Student: I have two sequences here.
Target, the N-terminal domain of a DnaB-like helicase from Acinetobacter baumannii: MNYLHSVPTEQGVLVSLLSLADGVDQYIQRLSRDYFSGKHQIIFDAIKAIHDRGEQIDFILVWDEIKKNPLNLHHIDEQYMLTLNAEAPTLISTLEQHIEKLHRLMVRRK
Binder, an 83-residue minibinder, as it starts out: SLSPGEKEKKEREEEKEYLSFLKGLYESDIQKYNKLLDLLEELINSGAPGKDIEAAKSLIKRTEKNIPKVKRKIKESKEKLAQ

Computed backbone of the complex, before any changes:
Amino acid sequence: MNYLHSVPTEQGVLVSLLSLADGVDQYIQRLSRDYFSGKHQIIFDAIKAIHDRGEQIDFILVWDEIKKNPLNLHHIDEQYMLTLNAEAPTLISTLEQHIEKLHRLMVRRK
Amino acid sequence: SLSPGEKEKKEREEEKEYLSFLKGLYESDIQKYNKLLDLLEELINSGAPGKDIEAAKSLIKRTEKNIPKVKRKIKESKEKLAQ
Repeated sequence: MNYLHSVPTEQGVLVSLLSLADGVDQYIQRLSRDYFSGKHQIIFDAIKAIHDRGEQIDFILVWDEIKKNPLNLHHIDEQYMLTLNAEAPTLISTLEQHIEKLHRLMVRRK
Repeated sequence: SLSPGEKEKKEREEEKEYLSFLKGLYESDIQKYNKLLDLLEELINSGAPGKDIEAAKSLIKRTEKNIPKVKRKIKESKEKLAQ
């Protein structure tokens, strides 16, 4: 068990980035892959890449981005992504708190 | 490299996988929509900040628009496979 990661908090932040799209620009710029662990780093990298190209974040585009590197499919399957998409996002007043929590955990890991 | 027949078969199998994915996404978006309706009700009943209530409403509208878009993509994929 890795007490320096919060999987539920990481999931909530990723769901918010996927769902809120237009309102998350500032958060994507504040985050880095080091805030996340394991397969969540792959998902964030895909979100970041789409965002940095100036494209709108969209679930289909994110999944396509992940599939560009076949090695990612050893860590993330389609069902995990669909399950993540089905969740309600962390909304603005809570999202800030969750990002700060991920930041504190990241600092403690370093 | 693949022959024309092998390439066509591979492309058809990829389309079948894409169709399966789209059907899963359709169901996933419906689940999200229902959870967002429950979330909105909870936010209103608990007196949550207005920006959270408006964010939930905006997200419900976005999900509502995405569901028929995914359904159209399913129809298009089925039409490709029927040819």
Where do they meet?

Tutor: Two binder helices lie against a target surface built from helix residues such as Leu18, Ser19, Phe59, Ile60, Trp63, Glu78, Leu82 and Asn85, and loop residues such as Leu20, Ile57, Glu87, Pro89, Leu91, Ile92 and Ser93. In the binder's first helix, Phe21 and Leu25 sit on the greasy patch around target Phe59 and Ile60. Ser28, Asp29 and Lys32 hydrogen-bond around target Leu82 to Ala86 and Ser19, while Lys35 pairs with target Glu87. Leu36, Leu39 and Leu43 cover target Pro89 and Leu91. In the second helix, Asp52 bonds to target Ser93, Leu59 rests on target Ser19, Leu20 and Pro89, and Arg62 reaches backbone on target Ser19 and Ile57. Everything we discuss, structures and outcomes alike, is a structural model's prediction: plausible, but not tested in a laboratory.

Student: Start with Leu59Gln, in the second helix. How do you rate it as a modification to the binder's binding?

Tutor: Beneficial, most likely; the predicted gain is plain, and the swap is carried forward. Leu59 touches target Ser19, Leu20 and Pro89, whereas Gln59 keeps only Ser19. Nearby, binder Arg62 now hydrogen-bonds to the backbone of target Leu18 and Leu20, and Asp52 also rests against target Ser93. A polar side chain may simply suit the spot beside Ser19 better than a greasy one.

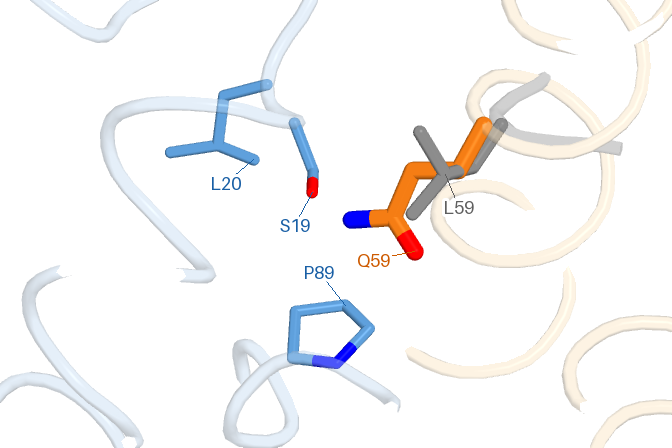
Close-up of Leu59Gln, with the old side chain gray, the new one orange, and target Ser19, Leu20 and Pro89 in blue. In every panel, a dashed line is a polar contact in that particular model; the text follows the consensus of the predictions, so the two can differ.

Student: On top of that, take Phe21Leu + Lys35Arg, both in the first helix. How would the pair change the binder's engagement with the target?

Tutor: It is predicted to strengthen engagement, again by a plain margin, so both swaps join the running best. Phe21 lies against target Phe59, Ile60, Trp63 and Glu78; the smaller Leu21 gives up Ile60 and keeps the rest. Lys35 loses its salt bridge with target Glu87, while Arg35 rests on target Ala86 and hydrogen-bonds to its backbone. Binder Lys32 also gains a hydrogen bond to the backbone of target Asn85. Leucine may fit the greasy patch with less bulk, but the swaps arrive together, so neither can claim the gain.

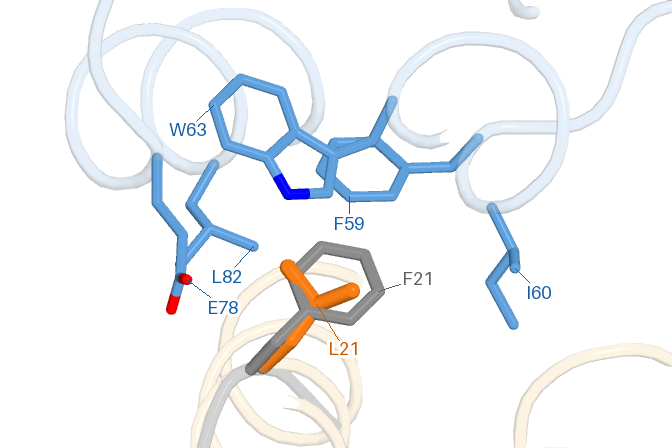
Close-up of Phe21Leu, with target Phe59, Ile60, Trp63, Glu78 and Leu82.

Student: Next is Tyr18Arg + Lys32Val. Tyr18 is near the start of the first helix, with only a glancing touch on target Ile60. Does this variant represent an improvement in binding to the target?

Tutor: No, a regression, and a large one by prediction; the running best stands. Arg18 forms a salt bridge with target Asp64, though it also sits near the like-charged target Lys67. Val32 still rests on target Ala86 but loses Lys32's hydrogen bonds to target Ser19 and the Asn85 backbone. Ser28 also loses contact with target Leu82. The likely reason is that valine cannot replace lysine's polar contacts, although this pair alone can't prove which swap does the harm.

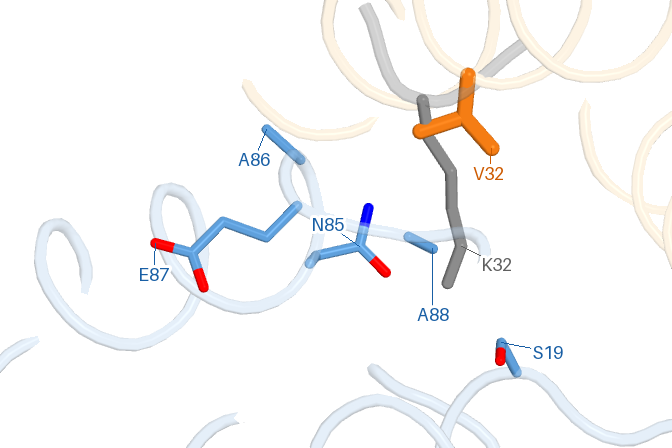
Close-up of Lys32Val, with target Ser19, Asn85, Ala86, Glu87 and Ala88.

Student: What about Tyr18Met + Arg35Thr? How is the thermodynamic favourability of binding affected?

Tutor: It is unaffected, as far as the model can tell, and the running best stays put. Met18 merely grazes target Asp64, much as Tyr18 grazes Ile60. Thr35 gives up the hydrogen bond and contact at target Ala86 and touches Ala88 instead. Ser28 loses its bond to the Ala86 backbone too. The contacts suggest a loss that the outcome doesn't show; perhaps Arg35's contacts add little, unless one swap offsets the other.

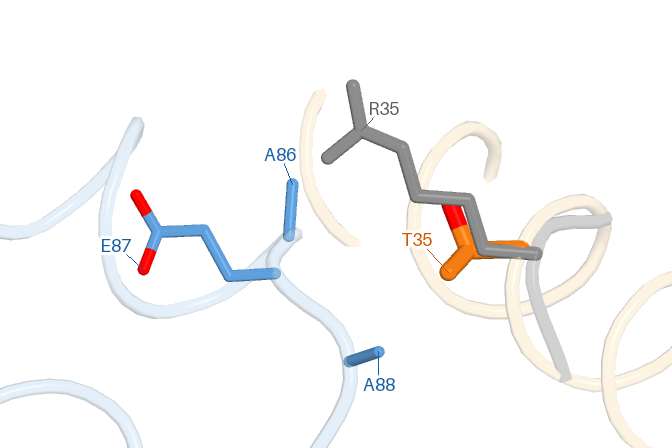
Close-up of Arg35Thr, with target Ala86, Glu87 and Ala88.

Student: Now the second helix: Asp52Leu + Arg62Phe. Asp52 bonds to target Ser93 and to the backbone of Ile92 and Ser93, and Arg62 to the backbone of Leu18, Leu20 and Ile57. What is the impact on binding strength?

Tutor: Binding strength is predicted to decrease, by a plain margin, and neither swap is kept. Leu52 only brushes target Leu91, Ser93 and Thr94, and Phe62 rests on target Ser19 and Ala21. All of those hydrogen bonds disappear. Two greasy side chains probably can't satisfy the polar groups that the originals did, but how the damage divides between them is open.

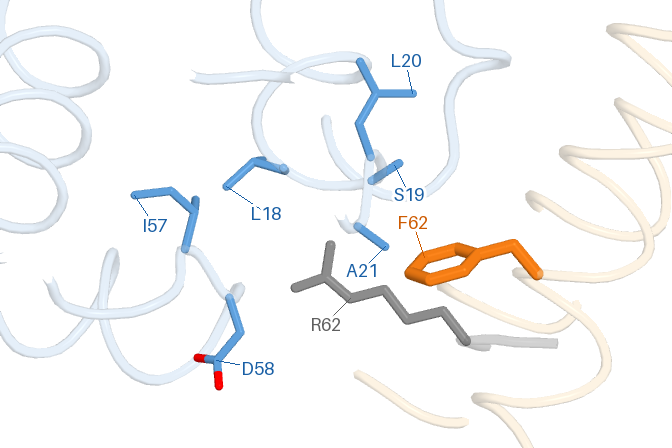
Close-up of Arg62Phe, with target Leu18, Ser19, Leu20, Ala21, Ile57 and Asp58.

Student: Lys51 is next door, lying along target Ile92 and Ser93. How do you rate Lys51Ile?

Tutor: Neutral, most likely, so the running best is unchanged. Ile51 keeps its contact with target Ile92 and drops Ser93, while binder Arg62 picks up a contact with target Ala21. Lys51 makes no hydrogen bond or salt bridge with the target, which may be why losing its charge costs so little.

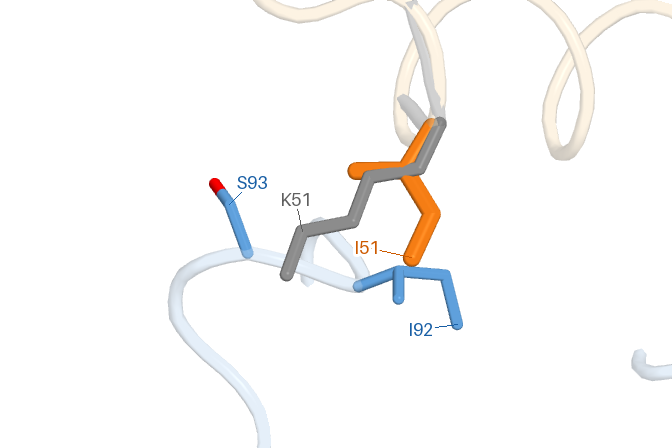
Close-up of Lys51Ile, with target Ile92 and Ser93.

Student: Back to position 18, with Tyr18Arg + Tyr26His. Tyr26 has no lasting contact with the target. How would this change engagement?

Tutor: It is expected to leave engagement unchanged, and the running best remains. Arg18 again pairs with target Asp64 and again sits near Lys67. His26 stays as detached from the target as Tyr26. Arg35 loses its contact with target Ala86, while Arg62 gains one with Ala21. The attraction to Asp64 and the repulsion from Lys67 may roughly cancel.

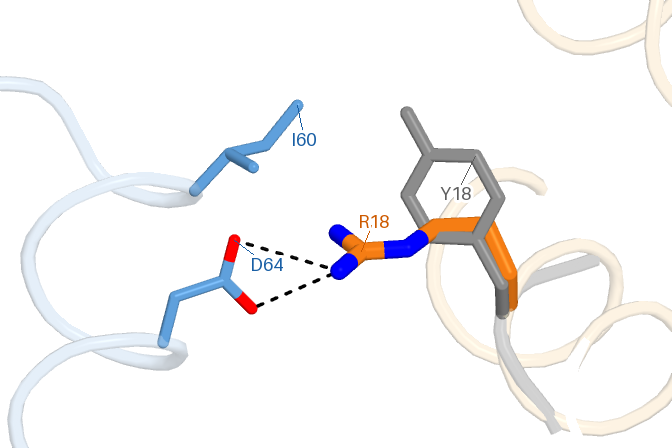
Close-up of Tyr18Arg, with target Ile60 and Asp64.

Student: And Tyr18Arg alone? Is that an improvement?

Tutor: No; binding is predicted to be neither better nor worse, and Tyr18 stays. The salt bridge with target Asp64 and the nearby Lys67 are both there again, and Arg35 again loses its contact with Ala86. The same balance of charges would explain it. This also sheds light on the earlier pair with Lys32Val: since Tyr18Arg is harmless alone, the large loss there most likely follows from losing Lys32.

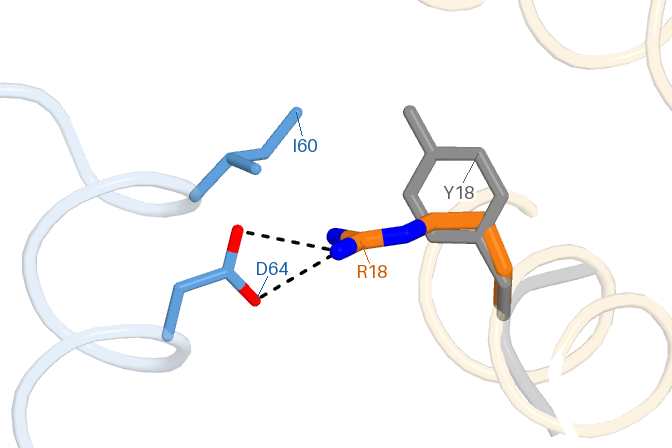
Close-up of Tyr18Arg as a single swap, with target Ile60 and Asp64.

Student: Then consider Arg62Lys, which keeps the positive charge. How is the favourability of binding affected?

Tutor: By prediction it is unaffected, and the running best holds. Lys62 keeps the hydrogen bonds to the backbone of target Leu18 and Leu20, loses the one to Ile57, and rests on target Ala21. Lysine seems able to do enough of arginine's polar work here.

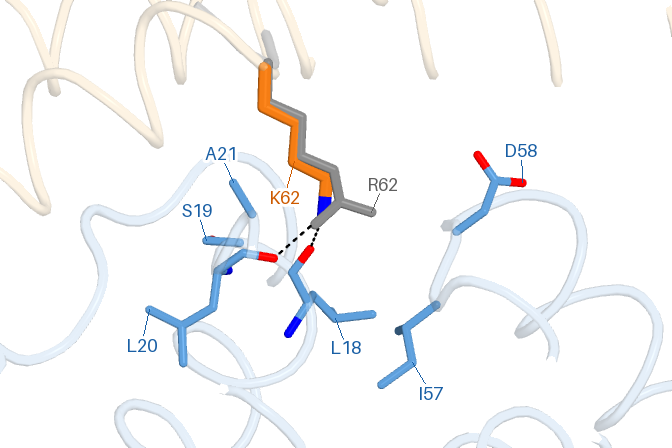
Close-up of Arg62Lys, with target Leu18, Ser19, Leu20, Ala21, Ile57 and Asp58.

Student: Gln31Glu puts a negative charge in the first helix, where Gln31 just grazes target Ala86. What is its impact on binding strength?

Tutor: Binding strength is probably unaffected, so Gln31 stays. Glu31 sits more firmly against target Ala86, but Arg35 loses its own contact there. The new charge finds no charged partner on the target, which may be why it brings no gain.

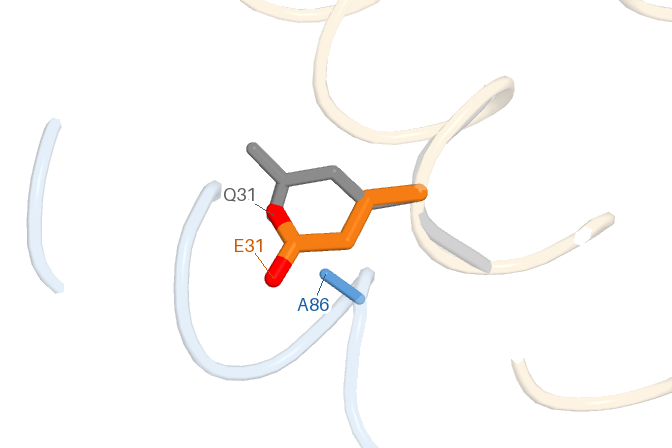
Close-up of Gln31Glu, with target Ala86.

Student: Position 51 again, now with a short polar side chain: Lys51Asn. How does it rate?

Tutor: Neutral, most likely, and not carried forward. Asn51 only skims target Ile92 and Ser93, where Lys51 lies more firmly. With the greasy Ile51 also predicted neutral, this position seems to contribute little through its side chain.

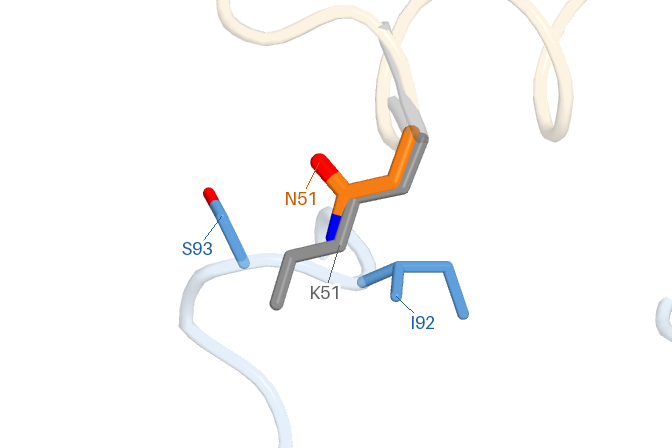
Close-up of Lys51Asn, with target Ile92 and Ser93.

Student: Ser1His + Ala56Val touches two places without steady contacts, the loose start of the chain and the second helix. How would it change engagement?

Tutor: The model expects no change, and the running best stands. His1 still doesn't reach the target, and Val56 only skims target Leu91. Ser28 loses its hydrogen bond to the Ala86 backbone, with no visible penalty. Both swaps sit largely outside the interface, which probably explains the result.

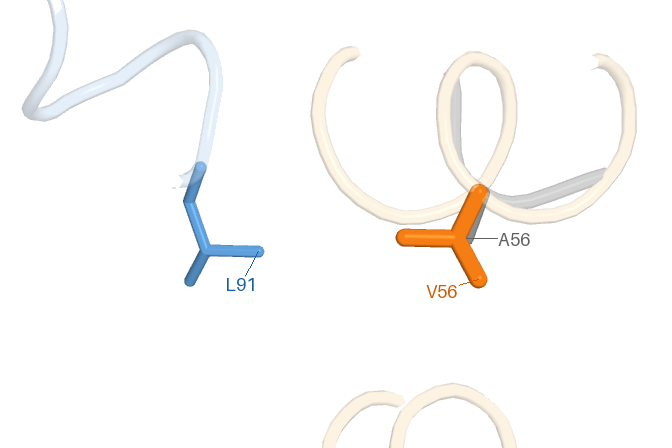
Close-up of Ala56Val, with target Leu91.

Student: Ser28 itself is more central. It hydrogen-bonds to target Asn85 and to the backbone of Leu82 and Ala86. Does Ser28Phe improve binding?

Tutor: No, a regression, and predicted to be a large one, so Ser28 stays. Phe28 rests on target Leu82 and Ala86 but makes none of serine's hydrogen bonds. Lys32 and Arg35 lose their contacts with Ala86, and Asp52 loses its packing against Ser93. A bulky, greasy ring is probably a poor substitute for a small polar side chain here.

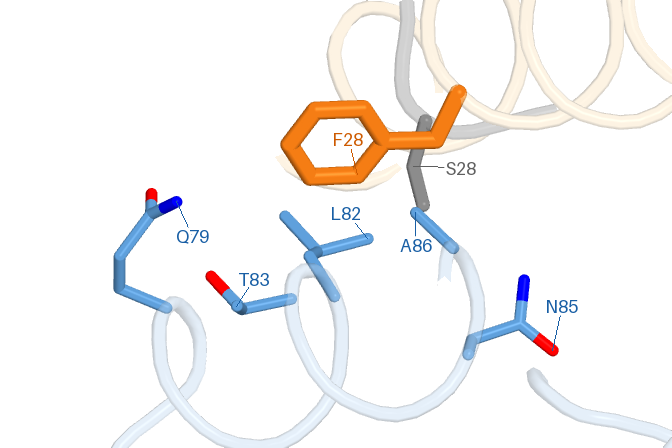
Close-up of Ser28Phe, with target Gln79, Leu82, Thr83, Asn85 and Ala86.

Student: Leu36Ala + Arg62Lys trims a leucine that sits on target Pro89. What happens to the favourability of binding?

Tutor: It is predicted to hold steady, and neither swap is adopted. Ala36 still touches target Pro89, and Lys62 again keeps the backbone bonds to Leu18 and Leu20 while losing Ile57. Leu39 moves from target Leu91 to Pro89. The smaller side chain apparently still covers enough of the proline.

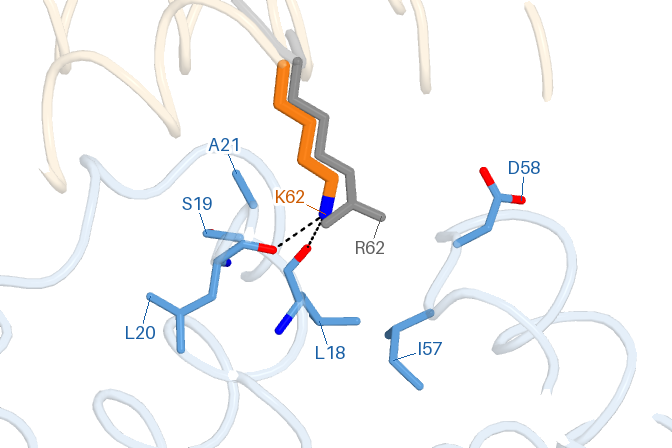
Close-up of Arg62Lys in the variant with Leu36Ala, with target Leu18, Ser19, Leu20, Ala21, Ile57 and Asp58.

Student: Asp52Tyr changes Asp52 without touching Arg62. What is its impact on binding strength?

Tutor: Binding strength is predicted to decrease, plainly, so Asp52 is retained. Tyr52 lies against target Ile92 and Ser93, but the hydrogen bonds to Ser93 and to the backbone of both residues are gone. Leu43 also loses target Leu91. Added surface contact probably doesn't make up for the lost polar ones.

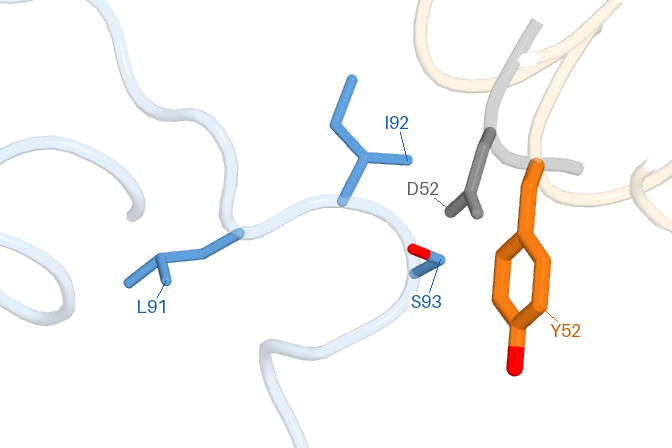
Close-up of Asp52Tyr, with target Leu91, Ile92 and Ser93.

Student: And Tyr18Arg + Ala55Ser, where Ala55 grazes target Ile92? How do you rate that pair?

Tutor: Neutral, most likely; the running best is not replaced. Arg18 repeats its pairing with target Asp64 close to Lys67, and Ser55 just brushes Leu20 and Ile92. Gln59 gains a contact with Leu20, while Arg35 loses Ala86. Opposing charges around Arg18 remain a reasonable explanation.

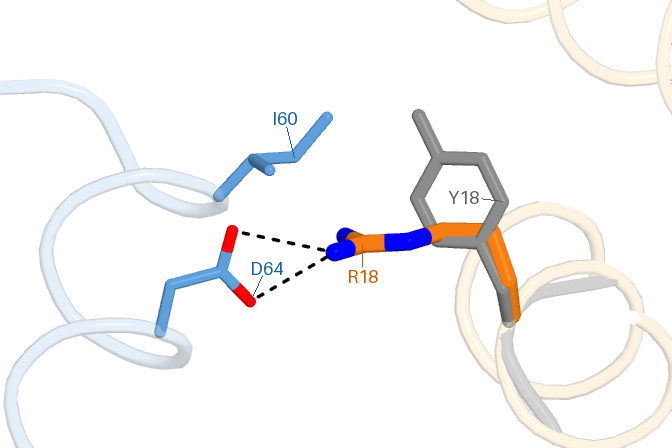
Close-up of Tyr18Arg in the variant with Ala55Ser, with target Ile60 and Asp64.

Student: So which design finishes as the best?

Tutor: The one carrying Phe21Leu, Lys35Arg and Leu59Gln, predicted to bind far better than the starting design.
Final binder: SLSPGEKEKKEREEEKEYLSLLKGLYESDIQKYNRLLDLLEELINSGAPGKDIEAAKSQIKRTEKNIPKVKRKIKESKEKLAQ

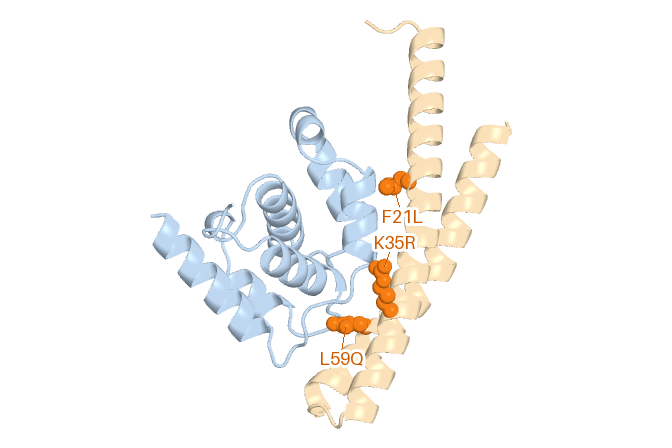
The whole final complex, target pale blue and binder pale orange, with the side chains that differ from the start as orange spheres.

Student: What does this target want from a binder, then?

Tutor: The predictions favor a greasy first helix with polar side chains at set points. Leu21 and Leu25 cover the patch around target Phe59, while Leu39 and Leu43 cover Leu91; of these, only position 21 is tested, and its benefit can't be separated from Lys35Arg. At 36, alanine seems to be enough, at least alongside Arg62Lys.

The polar positions matter most. Keep 28 small and able to hydrogen-bond, as serine is; phenylalanine is predicted to be very costly. Keep lysine at 32, since its loss most likely explains the steep drop with valine. Keep aspartate at 52 for target Ile92 and Ser93: tyrosine is worse alone, and leucine is worse in company. At 62, a long, positive side chain suits the backbone of target Leu18 and Leu20, and arginine and lysine look interchangeable; phenylalanine is doubtful, though never tested alone. At 59, glutamine is favored over leucine.

Positions 18, 31 and 51 look tolerant, so they offer little to gain from the swaps seen here. Position 35 may be tolerant too, but threonine is only tried there with a partner. Above all, avoid trading a side chain that hydrogen-bonds to the target for a greasy one, even if the newcomer still touches the surface.